A binder for this site on eukaryotic translation initiation factor 4E has to cover a chemically mixed surface, where nonpolar side chains from helices, strands and loops lie among charged and polar ones. Burying nonpolar surface is generally favorable, but stripping water from its polar neighbors has a cost.

Target sequence: MYRHMTDMDAMSIPLPKNKLNGKWKLYYHLPQNTKWDLSSYMVILGDIGYAEQVIVLNEKMNENIVKNCMLFLMRDGITPMWEDPKNRSGGCFSYKVVNKSVGEVWKNLFYLACGETLAANRANHKYINGITVSPKKNFCIVKIWLDTTEFQDPNFIVDVPNLPKQGCLFKKHEPEF

Starting design, a 63-residue minibinder: KRMTRKEVQQMFLELFIDEFKKTKGFSKKEKREIAKFYLKELEKSLDDEILEELKKAFEKLID

Co-folded model of the target and the binder:
Amino acid sequence: MYRHMTDMDAMSIPLPKNKLNGKWKLYYHLPQNTKWDLSSYMVILGDIGYAEQVIVLNEKMNENIVKNCMLFLMRDGITPMWEDPKNRSGGCFSYKVVNKSVGEVWKNLFYLACGETLAANRANHKYINGITVSPKKNFCIVKIWLDTTEFQDPNFIVDVPNLPKQGCLFKKHEPEF
Amino acid sequence: KRMTRKEVQQMFLELFIDEFKKTKGFSKKEKREIAKFYLKELEKSLDDEILEELKKAFEKLID
């Protein structure tokens, strides 16, 4: 059949067809909101399970949202709070990203996280809980959250344009005694 | 550059309306199924007034 994929695409239009390995939630937190309980995190889309949903969110996301809101992309079942049991035992890679580049950085990280290719070794992607961006006065802080503190070398993460490993800090969420 | 809740939701409203316009040329049945897919999740996150605006926009684009 010529253009067999075209017929399959038409049949898949009511439902996305390119299933992700796992489900994700996208949250925002308004910079003026001083509350940090779970209710202060607003869900943009709470059941991201298909690549088509990621494309819609990423290709059309207004860059002003990325620069001016806190965004949290988390695996389903993990809240965007460091106090969550899955986050509490781990930590994050923390990067300073210039405002000019942060939109592209976020887009790339979103694709890599949902595509299960953000860890340099694919077997280690399971340790990645989420990605976040937080605006600051002259730059943004981008974080990649892990459920463990076992891997603290920035080489754990693939090379991403404009996400420099120089100056990347690994931060434990809760100190161990 | 503080953004309000309404401004954020308005940007997502516009995003999903623009994406729904890509269904131009689809059957009404196909458009309704795509609309149901997006609205199922968005009704959990959008304020009622923004959600009603989105629903009206989708209905207009289906017709």

Every structure and outcome here is computed rather than measured. Each variant is built on and compared with the parent, the best design so far, and mutations are always in the binder.

## Variant 1: positions 8 and 12

This mutant has asparagine in place of Val8 and lysine in place of Phe12; predicted binding is diminished. In the parent, these first-helix residues lie against target Tyr28 and against target Ile44, Met61 and Ile65, respectively. The variant cannot be placed reliably. Polar groups probably suit this greasy patch poorly, though neither mutation is tested alone. The parent stays.

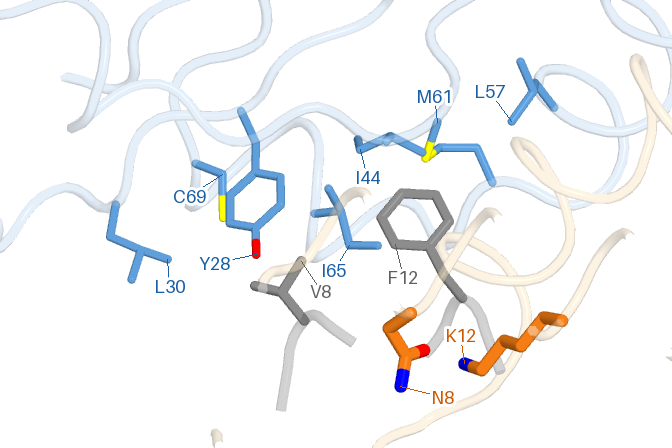
Asparagine in place of Val8 and lysine in place of Phe12, overlaid on the parent's pose, with old side chains gray, new ones orange, and target residues including Tyr28, Ile44 and Ile65 blue. Dashes in these pictures mark polar contacts in a single prediction; the description keeps to bonds found in a majority of the models.

## Variant 2: position 15

What methionine in place of Leu15 does to predicted binding is improve it. This first-helix position trades target Val56 for Leu57 while keeping target Lys60, and binder Asp18 gains a salt bridge to that lysine. The flexible, unbranched methionine may settle more easily against the target helix. It is carried forward.

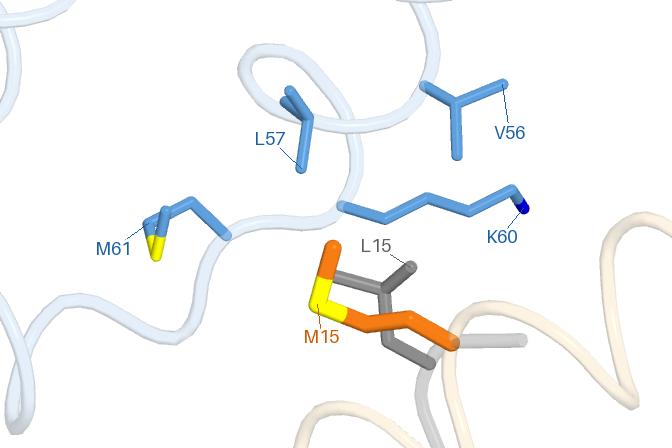
Methionine in place of Leu15, with target Val56, Leu57, Lys60 and Met61.

## Variant 3: positions 12 and 34

Summed up briefly, the prediction for isoleucine in place of Phe12 with valine in place of Ile34 is far better. Position 12 keeps target Ile44 but releases Met61 and Ile65. Position 34, on the second helix, keeps target Ile13 and Leu15 but releases Pro14. Both side chains shrink and stay nonpolar, but the lost contacts do not explain the gain. Both mutations are kept.

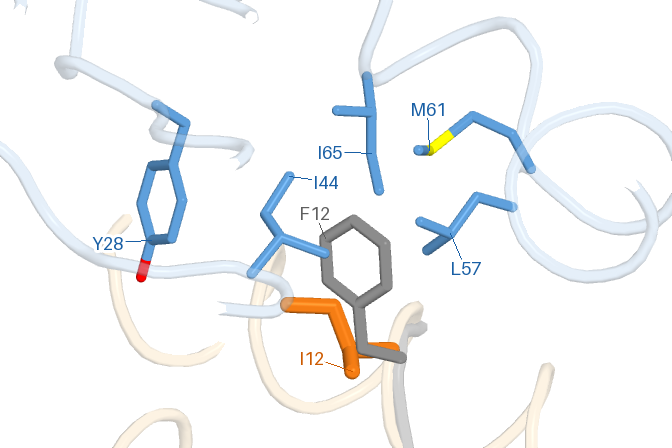
Isoleucine in place of Phe12, with target Ile44, Met61 and Ile65.

## Variant 4: positions 4 and 37

With phenylalanine in place of Thr4 and isoleucine in place of Phe37, predicted affinity comes out far behind. The parent's loop residue Thr4 only grazes target Leu30, while its second-helix Phe37 rests on target Leu15 and Pro16. The variant has no dependable bound model, so added bulk at 4, the lost ring at 37, or both could be responsible. Neither is kept.

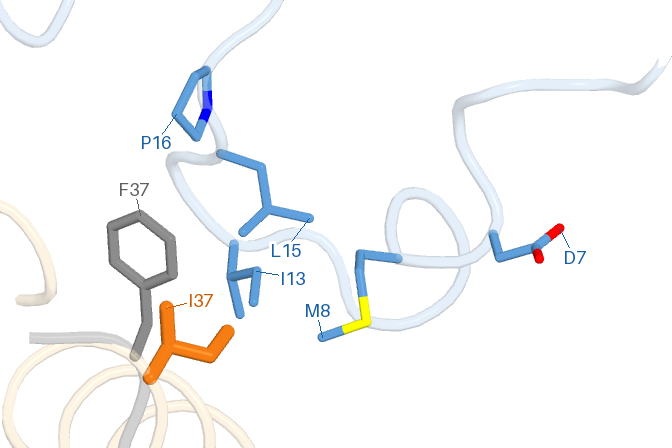
Isoleucine in place of Phe37, with target Ile13, Leu15 and Pro16.

## Variant 5: positions 19 and 41

Owing to tyrosine in place of Glu19 and leucine in place of Glu41, the modelled complex weakens greatly. On the first helix, position 19 gives up a salt bridge to target Lys60 and gains a hydrogen bond to the backbone of target Pro14. On the second, position 41 exchanges a hydrogen bond to target Gln53 for contact with target Leu45. The new contacts apparently fail to repay the old, and the parent stands.

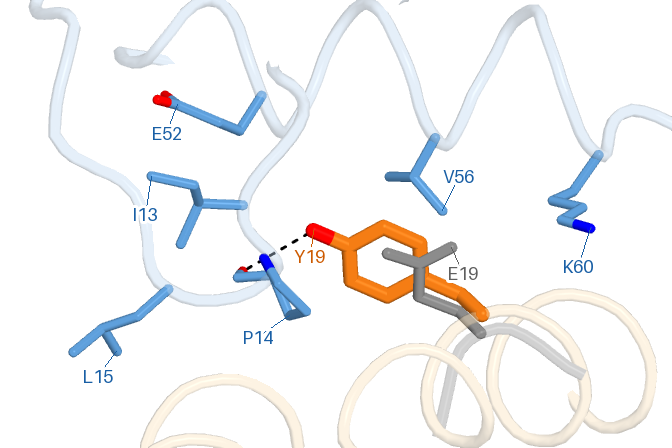
Tyrosine in place of Glu19, with target Pro14, Val56 and Lys60.

## Variant 6: position 41

This mutant carries only leucine in place of Glu41; predicted binding is sharply diminished. No trustworthy pose emerges, and the mutation is dropped. Binder Glu41 sits near the like-charged target Asp47, so removing it might look helpful, but in this parent its hydrogen bond to target Gln53 seems to matter more.

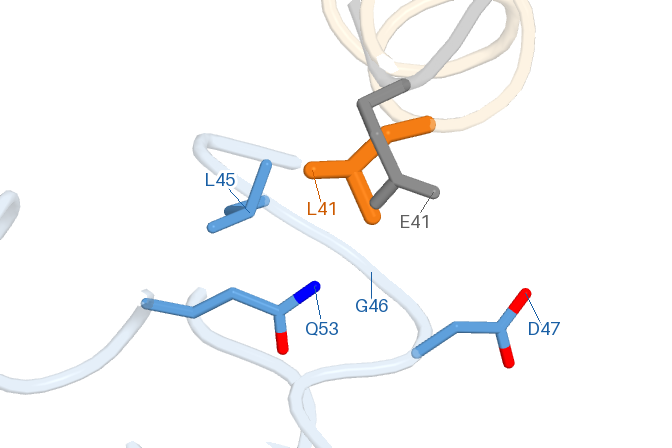
Leucine in place of Glu41, with target Leu45, Asp47 and Gln53.

## Variant 7: positions 4, 37 and 45

Tyrosine in place of Thr4, tyrosine in place of Phe37 and isoleucine in place of Ser45 together reduce predicted binding greatly. In the parent, second-helix Ser45 hydrogen-bonds to the backbone of target Ile44, which an isoleucine side chain cannot do. Position 4 again receives a large ring. With the variant's placement uncertain, no single cause can be identified. The parent is retained.

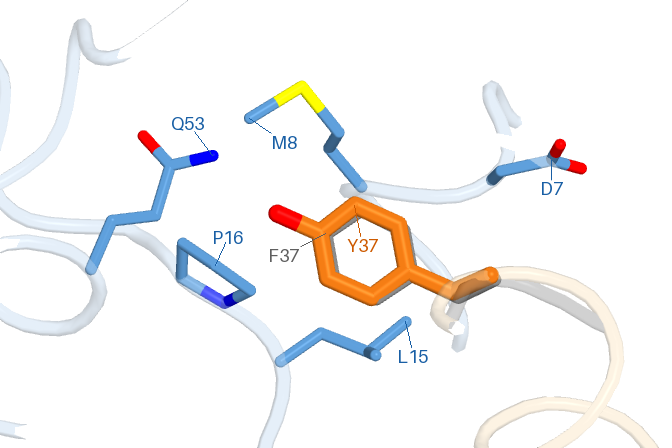
Tyrosine in place of Phe37, overlaid on the parent's pose, with target Leu15, Pro16 and Gln53.

## Variant 8: positions 2, 16 and 37

For lysine in place of Arg2, tryptophan in place of Phe16 and tyrosine in place of Phe37, the prediction in a word is better. Binder Lys2, in the opening loop, still touches target Gln32. The larger ring at first-helix position 16 reaches target Leu45 as well as Val56. Binder Tyr37 preserves the contacts with target Leu15 and Pro16 and adds a hydrogen bond to target Gln53. That bond plausibly helps, but the credit belongs to the set, and all three are carried forward.

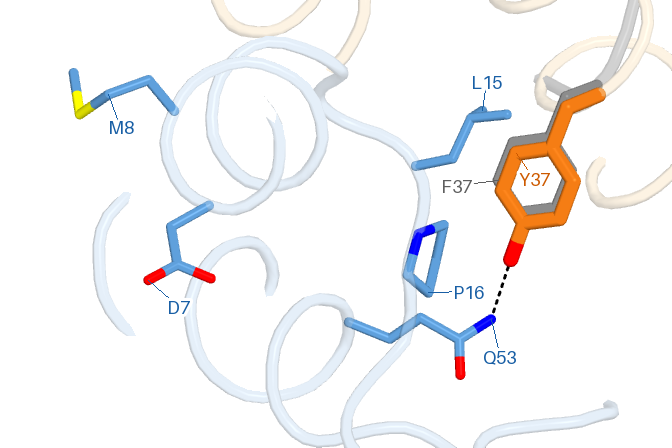
Tyrosine in place of Phe37, with target Leu15, Pro16 and Gln53.

## Variant 9: position 15

The computed affinity with phenylalanine in place of Met15 falls far behind the parent's. Methionine nestles among target Val56, Lys60 and Met61, whereas the variant finds no convincing pose. A rigid ring is probably too bulky for a space that accepts leucine and favors methionine. Methionine stays.

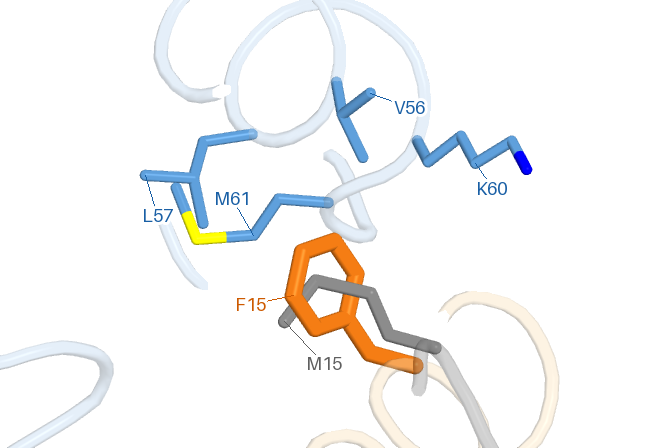
Phenylalanine in place of Met15, with target Val56, Lys60 and Met61.

## Variant 10: position 41

With leucine in place of Glu41 on the current parent, the predicted complex stays about as strong as before. Leucine removes the charge near target Asp47 and touches target Leu45, while binder Met15 loses target Met61 and binder Val34 loses target Leu15. Why is a once costly mutation now tolerated? Perhaps binder Tyr37 now satisfies target Gln53, though it is not the only difference between the parents. The leucine is not adopted.

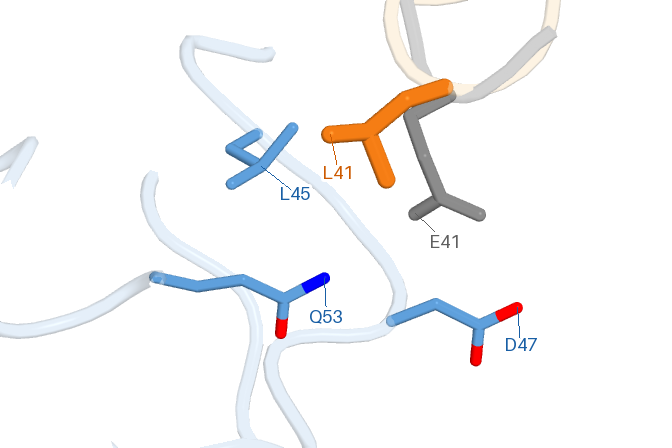
Leucine in place of Glu41, with target Leu45, Asp47 and Gln53.

## Variant 11: position 37

This mutant has tryptophan in place of Tyr37; predicted binding is preserved. The larger ring still covers target Leu15 and Pro16, and leans on target Gln53 without the hydrogen bond. Extra packing may offset the lost bond. The parent keeps its tyrosine.

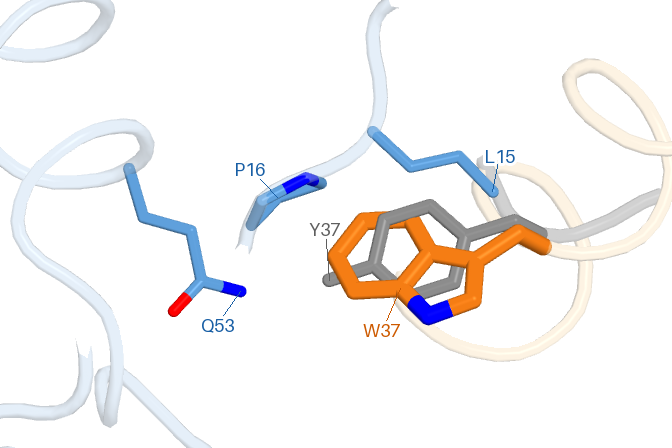
Tryptophan in place of Tyr37, with target Leu15, Pro16 and Gln53.

## Variant 12: position 45

Isoleucine in place of Ser45 does essentially nothing to predicted binding. The hydrogen bond to the backbone of target Ile44 gives way to nonpolar contact with target Val43 and Leu45, and binder Glu41 bonds to the backbone of target Gly46. The trade looks even, and serine stays. Suspicion for variant 7 now falls on its tyrosine at position 4, although the parents differ.

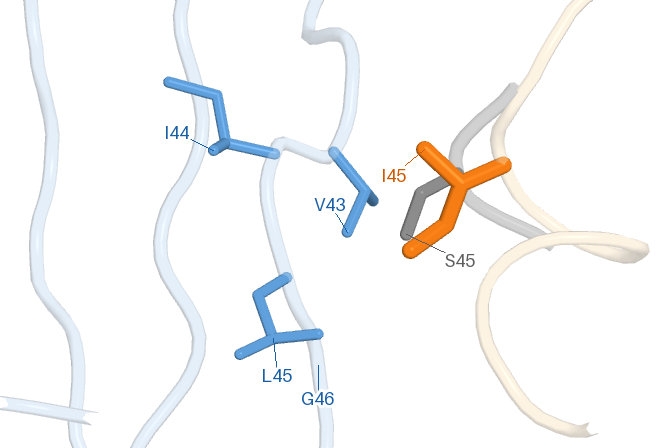
Isoleucine in place of Ser45, with target Val43, Ile44 and Leu45.

## Variant 13: position 44

In a word, glutamate in place of Lys44 is predicted to be better. The second-helix lysine has no stable partner on the target, while glutamate forms a salt bridge with target Lys25 and rests against target Val43. Reversing the charge likely turns an idle position into a complementary one. This becomes the parent.

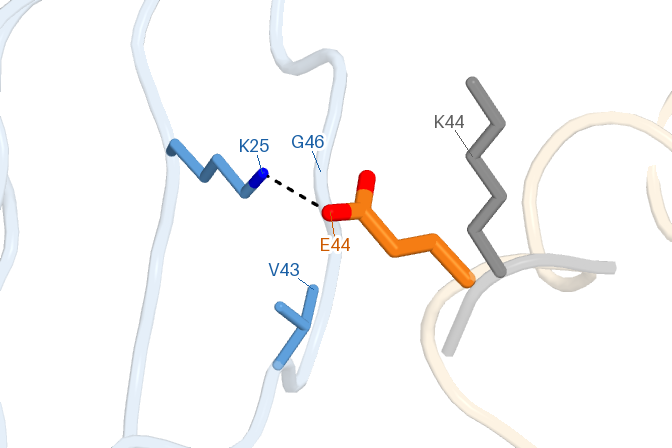
Glutamate in place of Lys44, with target Lys25 and Val43.

## Variant 14: positions 19, 37 and 41

With arginine in place of Glu19, methionine in place of Tyr37 and aspartate in place of Glu41, expected affinity comes out far behind. Position 19 loses its salt bridge to target Lys60, and neither methionine nor the shorter aspartate hydrogen-bonds to target Gln53. Nonpolar contacts increase elsewhere, so the combined polar losses are the likely cause. None is kept.

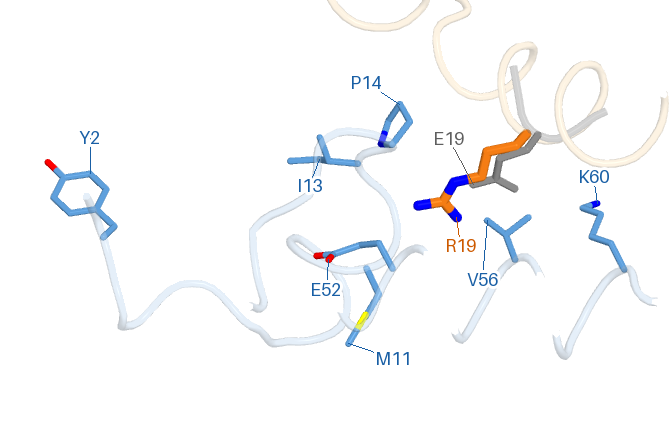
Arginine in place of Glu19, with target Glu52, Val56 and Lys60.

## Variant 15: position 19

With aspartate in place of Glu19, the modelled complex holds about as well as before. The shorter acid still touches target Val56 and pairs with target Lys60, suggesting that charge matters more than length here. The parent is unchanged.

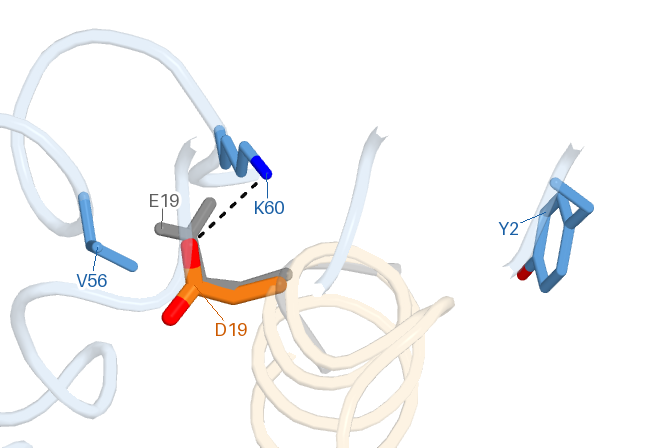
Aspartate in place of Glu19, with target Val56 and Lys60.

## Variant 16: position 26

This mutant has methionine in place of Phe26; predicted binding is preserved. Either side chain reaches from the binder's loop to target Pro14, so the contact seems not to need a ring. Phenylalanine stays.

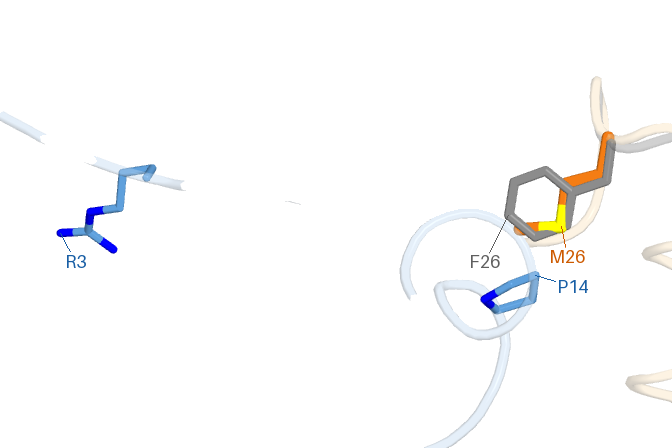
Methionine in place of Phe26, with target Arg3 and Pro14.

## What the target wants

The best design overall is variant 13, predicted to bind far better than the start. It carries the mutations from variants 2, 3, 8 and 13: Lys2, Ile12, Met15, Trp16, Val34, Tyr37 and Glu44.

Final sequence: KKMTRKEVQQMILEMWIDEFKKTKGFSKKEKREVAKYYLKELEESLDDEILEELKKAFEKLID

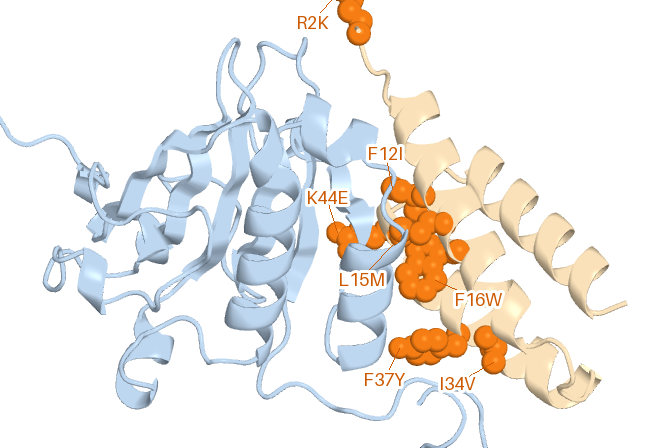
The whole final complex, with the target pale blue, the binder pale orange, and side chains that differ from the start as orange spheres.

The predictions favor a nonpolar face on the binder's first helix. Val8, Met11, Ile12, a flexible Met15 and Trp16 together cover target Tyr28, Ile44, Val56, Met61 and Ile65. On the second helix, they favor a compact nonpolar residue at 34 and an aromatic one at 37, against the target loop from Pro14 to Pro16.

Around that core, they favor matched polar partners: acids at binder positions 18 and 19 for target Lys60, an acid at 44 for target Lys25, and a hydrogen bond to target Gln53 from 37 or 41. Binder positions 26 and 45 allow some latitude.

The predictions argue against a ring at binder position 15, and against removing Glu41 while position 37 is phenylalanine. Less certainly, since these mutations come only in combinations, they disfavor polar residues at 8 and 12, large rings at 4, nonaromatic residues at 37, and losing the acid at 19.